The target was the antibiotic biosynthesis monooxygenase from a Deltaproteobacteria bacterium.

Target sequence: MIRVIIERKVASAMELAFHQATKRARIGAIAMDGYLGGETLRDVENHHHYIIISTWKSLGHWHQWLDSEERQQLDMELLPCLEEPESFTVTELV

Starting nanobody (VHH), numbered sequentially along the chain: EVQLVESGGGLVQPGGSLRLSCAASGSIEGIVQVAWYRQAPGKGRELVAGILSDGSTVYADSVKGRFTISRDNAKNTLYLQMNSLRPEDTAVYYCAFILADVETYDRYAYWGQGTLVTVSS

Predicted starting complex, target first:
Amino acid sequence: MIRVIIERKVASAMELAFHQATKRARIGAIAMDGYLGGETLRDVENHHHYIIISTWKSLGHWHQWLDSEERQQLDMELLPCLEEPESFTVTELV
Amino acid sequence: EVQLVESGGGLVQPGGSLRLSCAASGSIEGIVQVAWYRQAPGKGRELVAGILSDGSTVYADSVKGRFTISRDNAKNTLYLQMNSLRPEDTAVYYCAFILADVETYDRYAYWGQGTLVTVSS
Repeated sequence: MIRVIIERKVASAMELAFHQATKRARIGAIAMDGYLGGETLRDVENHHHYIIISTWKSLGHWHQWLDSEERQQLDMELLPCLEEPESFTVTELV
Repeated sequence: EVQLVESGGGLVQPGGSLRLSCAASGSIEGIVQVAWYRQAPGKGRELVAGILSDGSTVYADSVKGRFTISRDNAKNTLYLQMNSLRPEDTAVYYCAFILADVETYDRYAYWGQGTLVTVSS
């Protein structure tokens, strides 16, 4: 079981487009084999800074999601919404 | 170290056609997706068309049936054929190459400088 910590800094004019794209992508992730859950958090001191915790059975399941058609479309839709590239930190329970 | 240069923009009447080109130079290893975006004055940059890693294409609803995205891998060039142009297609058009790190799967992109398309009578 792994948890992927995802950070996104959303440009001020792009909040609506960002939420529309991520809503569609979340539905896609829930349907994927190996998806175990997710949380979307927002930084209380910077409302443009979002942290997603995405939980998967394995690294392989996470990579299958990244390669999926829906996730690739998310990449393309997110790119103009972000002030910088999104970051992933892949973690395991110790 | 990837440079993208768009060309083919210009002034065209409604109903006309333009073909945009985006030439990539430098190291382009790890490309997973390529896309065209546009930005009208006072608006955010929006996806117009893209090619996924398996070669399949996606289009914004507003351009379906009028625009065609294609890629020449031998020339590292991305194209956008724009037909039946409308005044609302007026924007600066940008290409983007999206790359993935093969070990971490981290995503990053290179952008061109943009080419202006103006559709007016």

All structures were computed, so every effect on binding described here is a prediction rather than a measurement.

## Mutant 1: Q33P and R107N

The first mutant combined Q33P in CDR1 with R107N in CDR3, and was predicted to bind far more loosely than the starting design. Binder Q33 had hydrogen-bonded to target D75 and rested against Q72 and M76, while binder R107 had formed a salt bridge with D75 and a hydrogen bond to the target's L66 backbone. The mutant could not be placed reliably. Replacing both polar partners of D75 may have been the cause, but the two effects could not be separated.

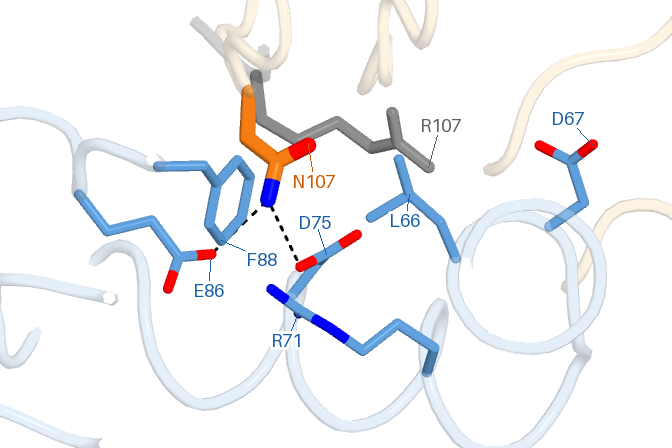
R107N is shown with the old side chain in gray, the new one in orange, and target residues including L66, D75 and E86 in blue. Dashes in these pictures mark polar contacts in a single prediction; the text follows the consensus of the predictions, so the two can differ.

## Mutant 2: S56D and Y105I

With S56D in CDR2 and Y105I in CDR3, the nanobody was expected to bind worse than the starting design, still the current lead. Binder S56 had only grazed target E69, whereas Y105 had lain against target H63 and L66. No dependable pose emerged. An acid near E69 and the loss of an aromatic ring were both plausible costs.

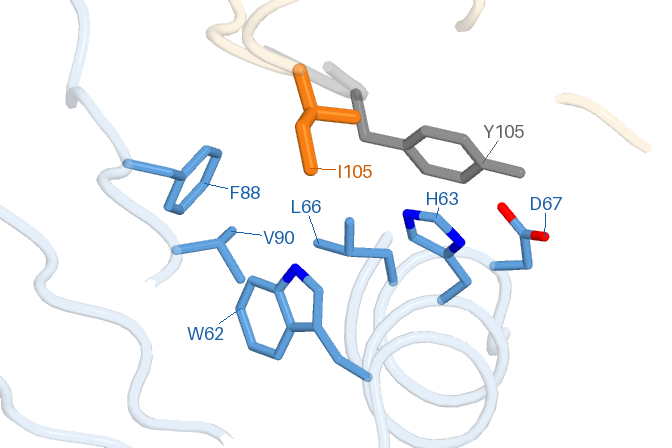
Y105I is shown with target residues including H63, L66 and D67.

## Mutant 3: A109D

When A109D was introduced into CDR3 of the current lead, predicted binding declined sharply. The alanine's methyl group had sat against target L79. Although the mutant's position was uncertain, a carboxylate beside leucine would probably lose water without gaining a polar partner.

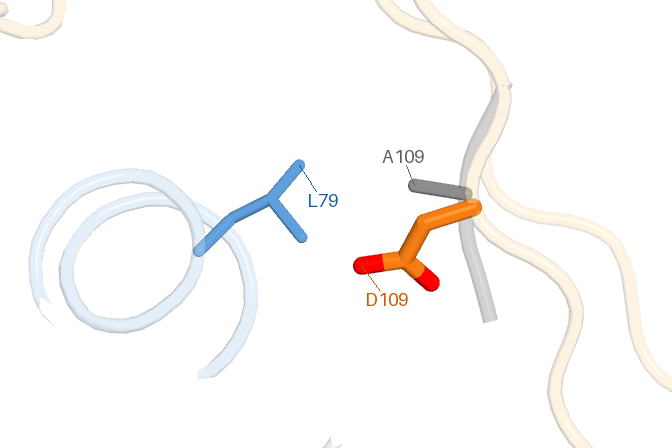
A109D is laid onto the earlier design's pose, with target L79.

## Mutant 4: R107F

In the modelled complex, R107F in CDR3 was a strongly affinity-reducing change. Phenylalanine offered bulk, but its side chain could make neither the salt bridge to target D75 nor the hydrogen bond to the L66 backbone. No trustworthy pose was found, though the result suggested that arginine's polar chemistry mattered here.

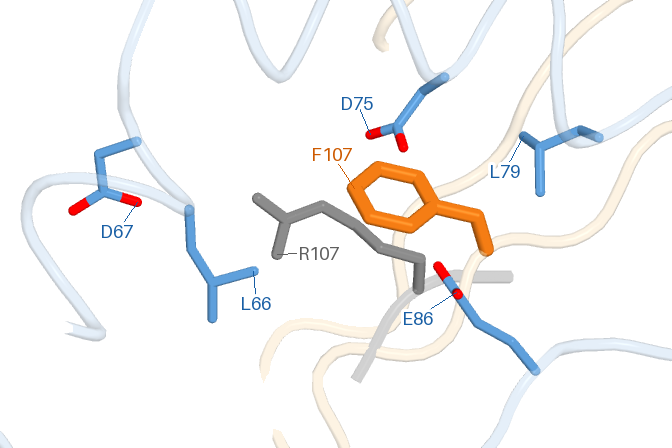
R107F is shown with target residues including L66, D75 and E86.

## Mutant 5: Y105I

Engineered alone into the current lead, Y105I greatly loosened predicted binding and left no reliable pose. A short, branched side chain probably could not replace this CDR3 ring against target H63 and L66. The loss had been smaller with S56D alongside, a difference the contacts did not explain.

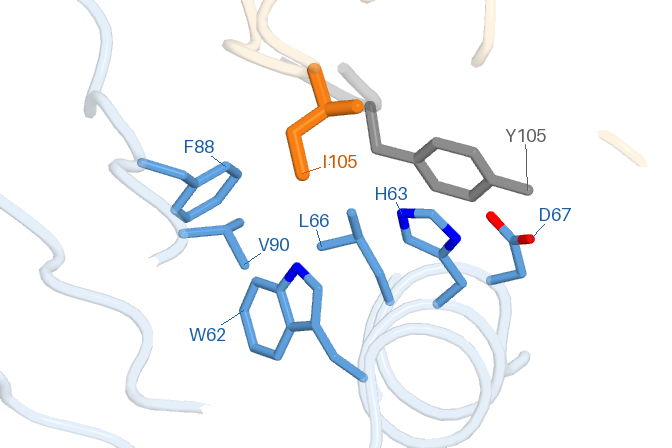
Y105I is shown with target W62, H63, L66, D67, F88 and V90.

## Mutant 6: A35W

A35W in CDR1 rendered the nanobody a far weaker predicted binder. Alanine had only just reached target M76, which hinted at some spare room. The mutant had no convincing placement, and the large, rigid indole may have exceeded the space available.

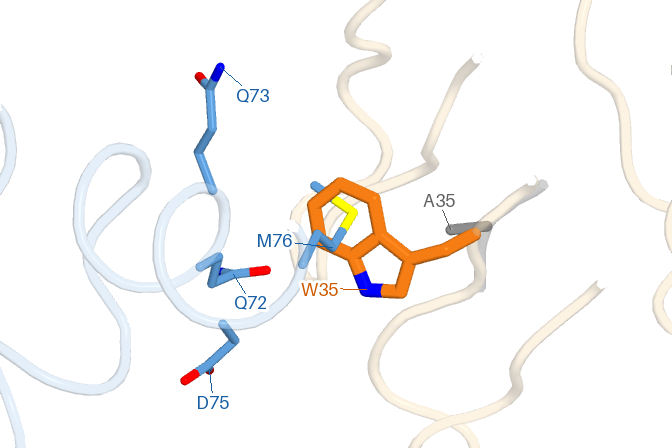
A35W is laid onto the earlier design's pose, with target Q72, Q73, D75 and M76.

## Mutant 7: S53E and Y105P

This mutant paired S53E in CDR2 with Y105P in CDR3, and was computed to bind much more loosely than the current lead. Binder S53 had hydrogen-bonded to target Q72 through both backbone and side chain, an arrangement that the longer glutamate might disturb. Proline removed the ring that met target H63 and L66 and constrained the loop. The pose was unresolved, and either substitution could have been responsible.

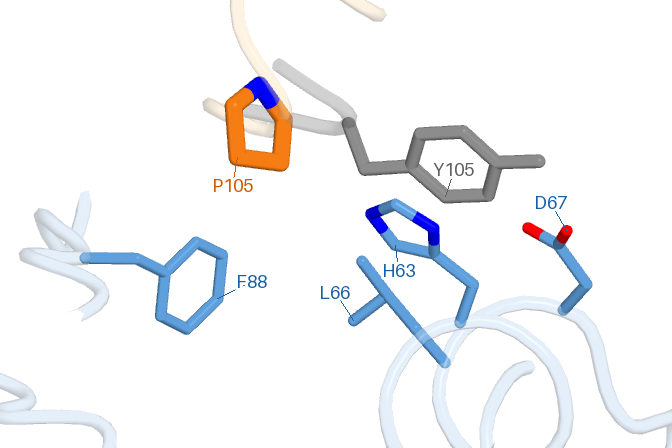
Y105P is shown with target H63, L66, D67 and F88.

## Mutant 8: L52R and V58R

With L52R and V58R made together in CDR2, the nanobody was expected to bind far worse. Both original side chains had touched target M76, and L52 had also met target E69 and Q72. No reliable complex was obtained. Two long, charged residues probably suited the nonpolar surroundings of M76 poorly, even with E69 nearby.

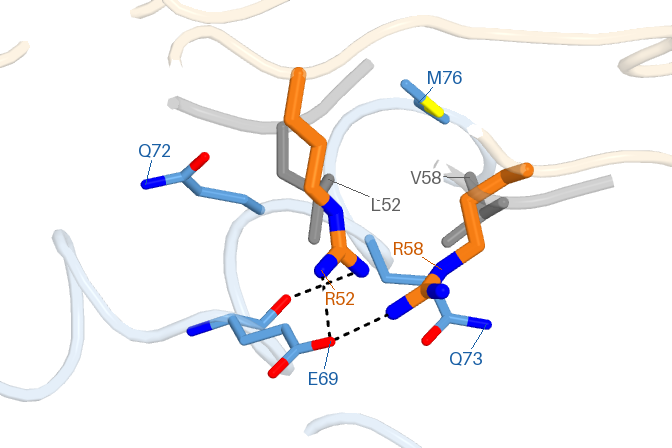
L52R and V58R are shown with target E69, Q72, Q73 and M76.

## Mutant 9: A35M and D54S

When A35M in CDR1 and D54S in CDR2 were introduced, predicted binding improved greatly. Binder M35 settled against target M76, which alanine had scarcely reached, and S54 hydrogen-bonded to target E69, where aspartate had made no lasting contact. Binder Y105 also gained a hydrogen bond to target D67, while binder R45 and I98 lost their packing against target P80 and M76, respectively.

Flexible methionine may have filled a space that tryptophan could not fit, and serine may have relieved repulsion from E69. Neither was tested alone, so the credit belonged to the pair. Both were carried forward in the new lead.

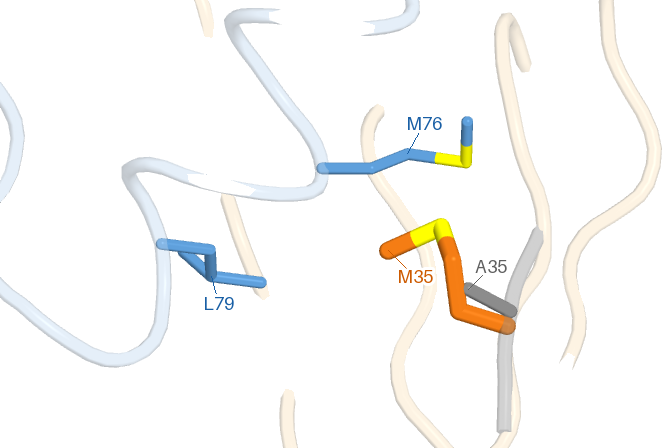
A35M is shown with target M76 and L79.

## Mutant 10: A109D

In the new lead, A109D was again predicted to reduce affinity severely, with no dependable pose. Binder A109 had still been resting against target L79, so the repeat supported the inference that an acid was poorly suited to this nonpolar contact.

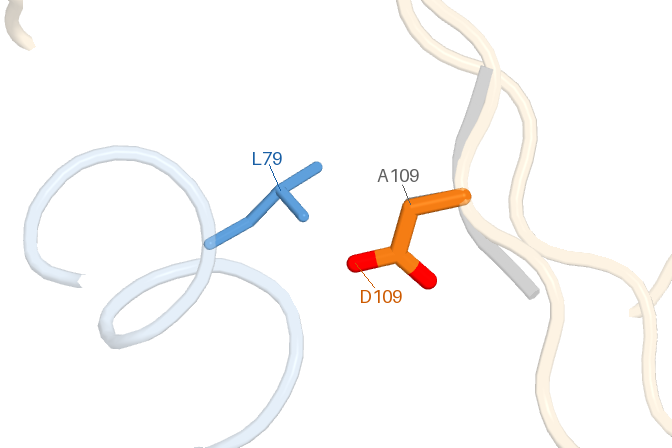
A109D is overlaid on the earlier design's pose, with target L79.

## Mutant 11: L52V and Y105L

Built into the current lead, L52V in CDR2 and Y105L in CDR3 greatly loosened modelled binding. Binder V52 still met target E69 and Q72 but fell short of M76. Binder L105 kept target H63 but lost the packing against L66 and the hydrogen bond to D67.

Binder S56 gained a hydrogen bond to target E69 and binder R107 leaned on target L66, without making up the difference. Both smaller side chains stayed hydrophobic, so reach and hydrogen bonding probably mattered, although the share of each substitution was unknown.

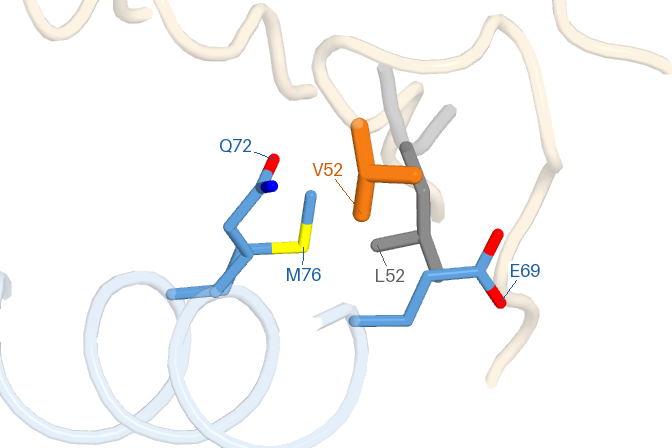
L52V is shown with target E69, Q72 and M76.

## Mutant 12: S56R

S56R in CDR2 made the nanobody a weaker predicted binder than the current lead. Serine had merely brushed target E69, and arginine formed a salt bridge with it, so the contacts did not explain the loss. Possibly the ion pair failed to repay the cost of ordering and desolvating a long side chain.

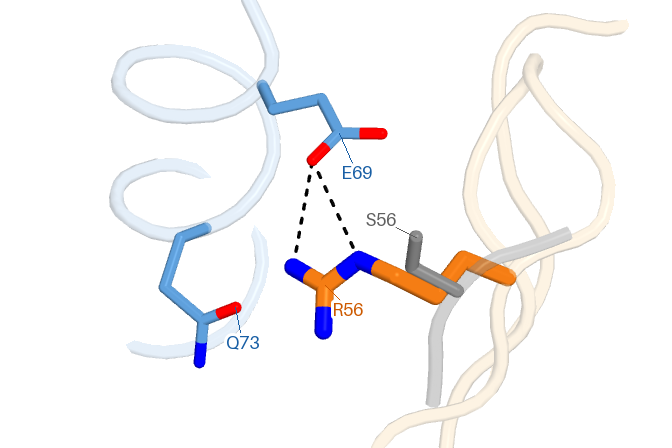
S56R is shown with target E69 and Q73.

## Mutant 13: M35Y and Y105N

This mutant carried M35Y in CDR1 and Y105N in CDR3, and was predicted to be a far looser binder than the current lead. It could not be positioned with confidence. Tyrosine, like tryptophan, may have been too bulky where methionine had met target M76. Asparagine was probably too short to cover target H63 and L66 and reach D67. Either could account for the decline.

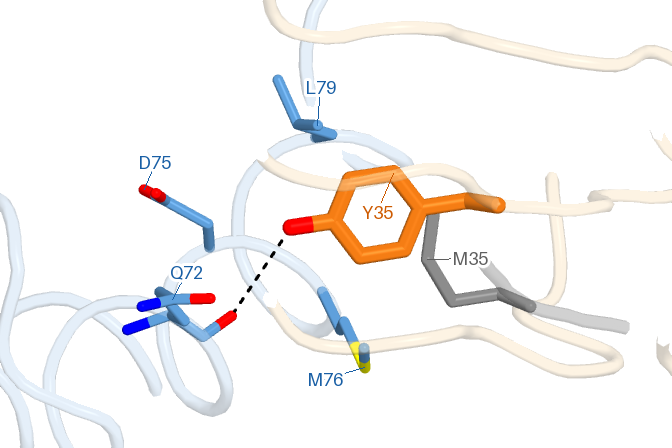
M35Y is shown with target Q72, D75, M76 and L79.

## Mutant 14: R107T

With R107T in CDR3, the nanobody was expected to bind much worse. The salt bridge to target D75 and the hydrogen bond to the L66 backbone disappeared, and the pose shifted. Threonine instead lay against target F88 and hydrogen-bonded to its backbone. Binder Q33 lost its hydrogen bond to D75, and binder I98 and Y37 lost their packing against target D75 and L79, respectively. Arginine thus appeared to help hold the wider interface in register.

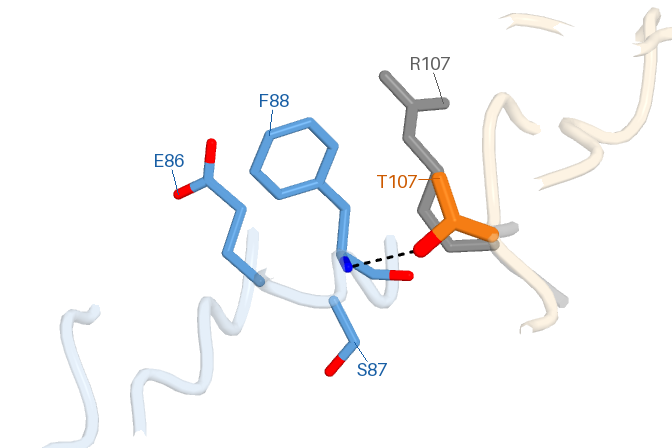
R107T is shown with target E86, S87 and F88, the old binder laid onto the new pose.

## Mutant 15: A100R

When A100R was introduced into CDR3, predicted binding improved. Alanine had made no consistent contact, whereas arginine lay along target D67, formed a salt bridge with it and hydrogen-bonded to the L66 backbone. Binder Y105 also gained packing against D67.

Binder R107 gave up its own bond to L66 and came near the like charge of target R71, while binder Q33 moved its hydrogen bond from target D75 to the Q72 backbone. The added contacts apparently outweighed any cost of this rearrangement, and A100R joined A35M and D54S in the current lead.

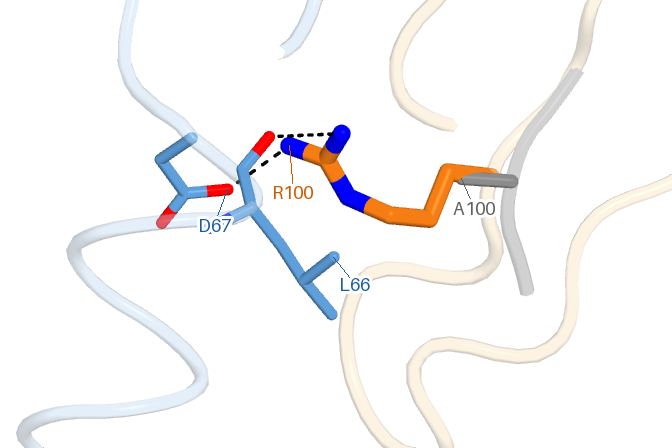
A100R is shown with target L66 and D67.

## Mutant 16: Q33T

In the computed complex, Q33T in CDR1 was roughly affinity-neutral. Threonine kept the packing against target Q72 and M76 but lost the hydrogen bond to the Q72 backbone, suggesting that this bond added little. The current lead retained Q33.

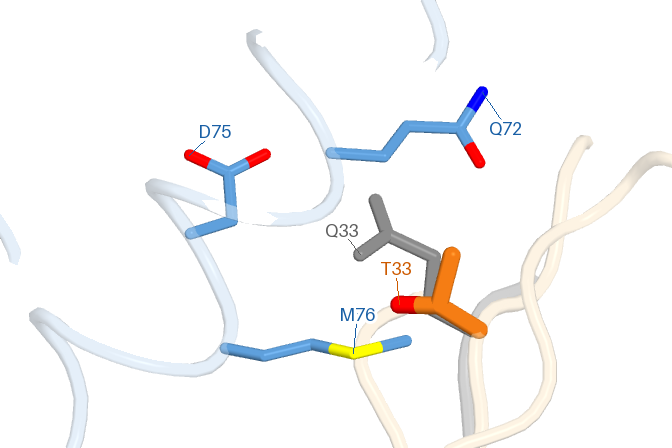
Q33T is shown with target Q72, D75 and M76.

## Mutant 17: Q33P

Engineered into the current lead, Q33P loosened predicted binding. Proline still touched target M76 but lost both the hydrogen bond and the packing at Q72, and new hydrogen bonds from binder S53 and the S54 backbone to target E69 did not compensate. Since threonine had shed the same bond at little cost, the lost packing or proline's backbone constraint was the likelier cause.

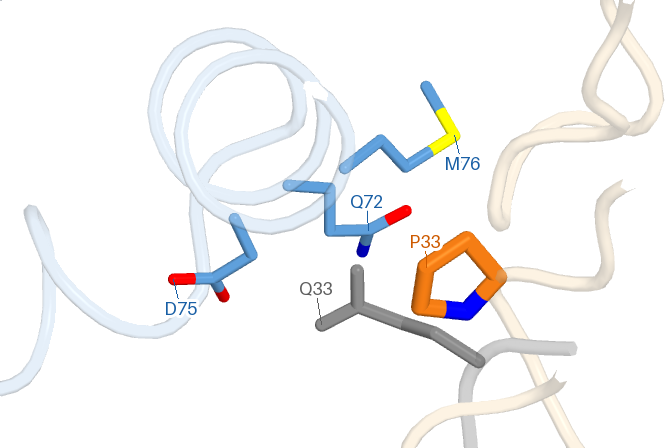
Q33P is shown with target Q72, D75 and M76.

## Mutant 18: Y105I

Y105I left the nanobody a weaker predicted binder than the current lead. Tyrosine had spanned target H63, L66 and D67 and hydrogen-bonded to D67, whereas isoleucine only skimmed H63. Binder V58 gained packing against target M76, and I98 lost its packing against target L79. Isoleucine again seemed to lack the ring's reach, and it had no hydroxyl to offer.

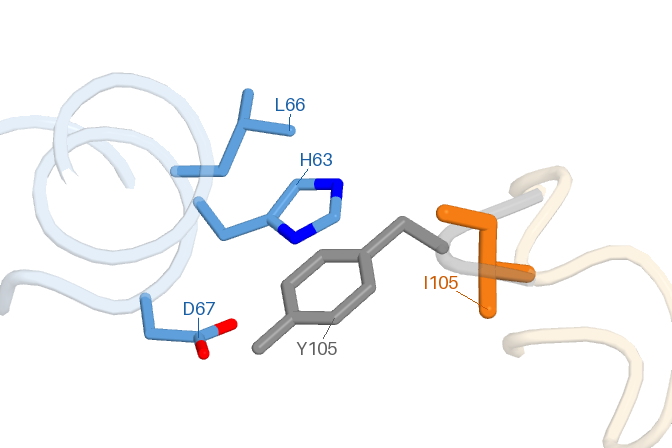
Y105I is shown with target H63, L66 and D67.

## Final design

The best design overall carried A35M, D54S and A100R, and was predicted to bind far better than the starting nanobody, with a confidently modelled interface.

Final sequence: EVQLVESGGGLVQPGGSLRLSCAASGSIEGIVQVMWYRQAPGKGRELVAGILSSGSTVYADSVKGRFTISRDNAKNTLYLQMNSLRPEDTAVYYCAFILRDVETYDRYAYWGQGTLVTVSS

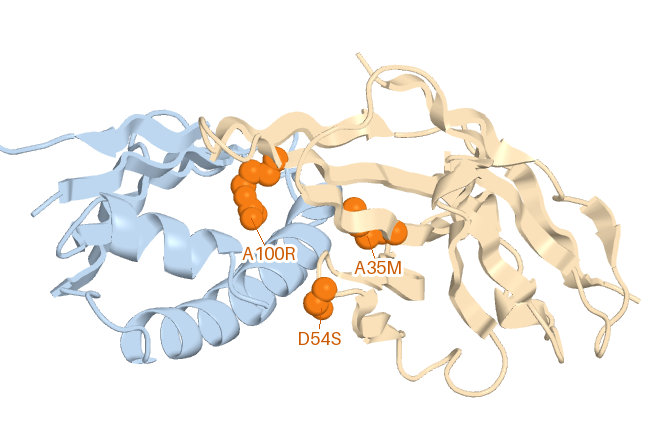
The whole final complex is shown with the target in pale blue, the binder in pale orange, and the A35M, D54S and A100R side chains as orange spheres.

## What the target wanted from a binder

The predictions favored nonpolar cover over the target's helical M76, L79 and P80, supplied mainly by binder M35, Y37, L47, L52, I98 and W111. Flexible methionine appeared to suit position 35, though its benefit was seen only together with D54S. At binder position 33, glutamine and threonine, which both packed against target Q72 and M76, served about equally.

Around that patch, the models favored small hydrogen-bonding serines at binder positions 53 and 54, facing target Q72 and E69. In CDR3 they favored arginine at 100 for target D67 and the L66 backbone, tyrosine at 105 across target H63, L66 and D67, and arginine at 107, which in the final complex formed salt bridges with target D75 and E86.

The predictions argued against replacing binder Y105 or R107, and against tryptophan at 35, proline at 33 and aspartate at 109. Tyrosine at 35, valine or arginine at 52, glutamate at 53 and arginine at 58 were also disfavored, but were tested only in pairs. An added salt bridge did not guarantee better predicted binding, since arginine formed one at both 56 and 100 and helped only at 100.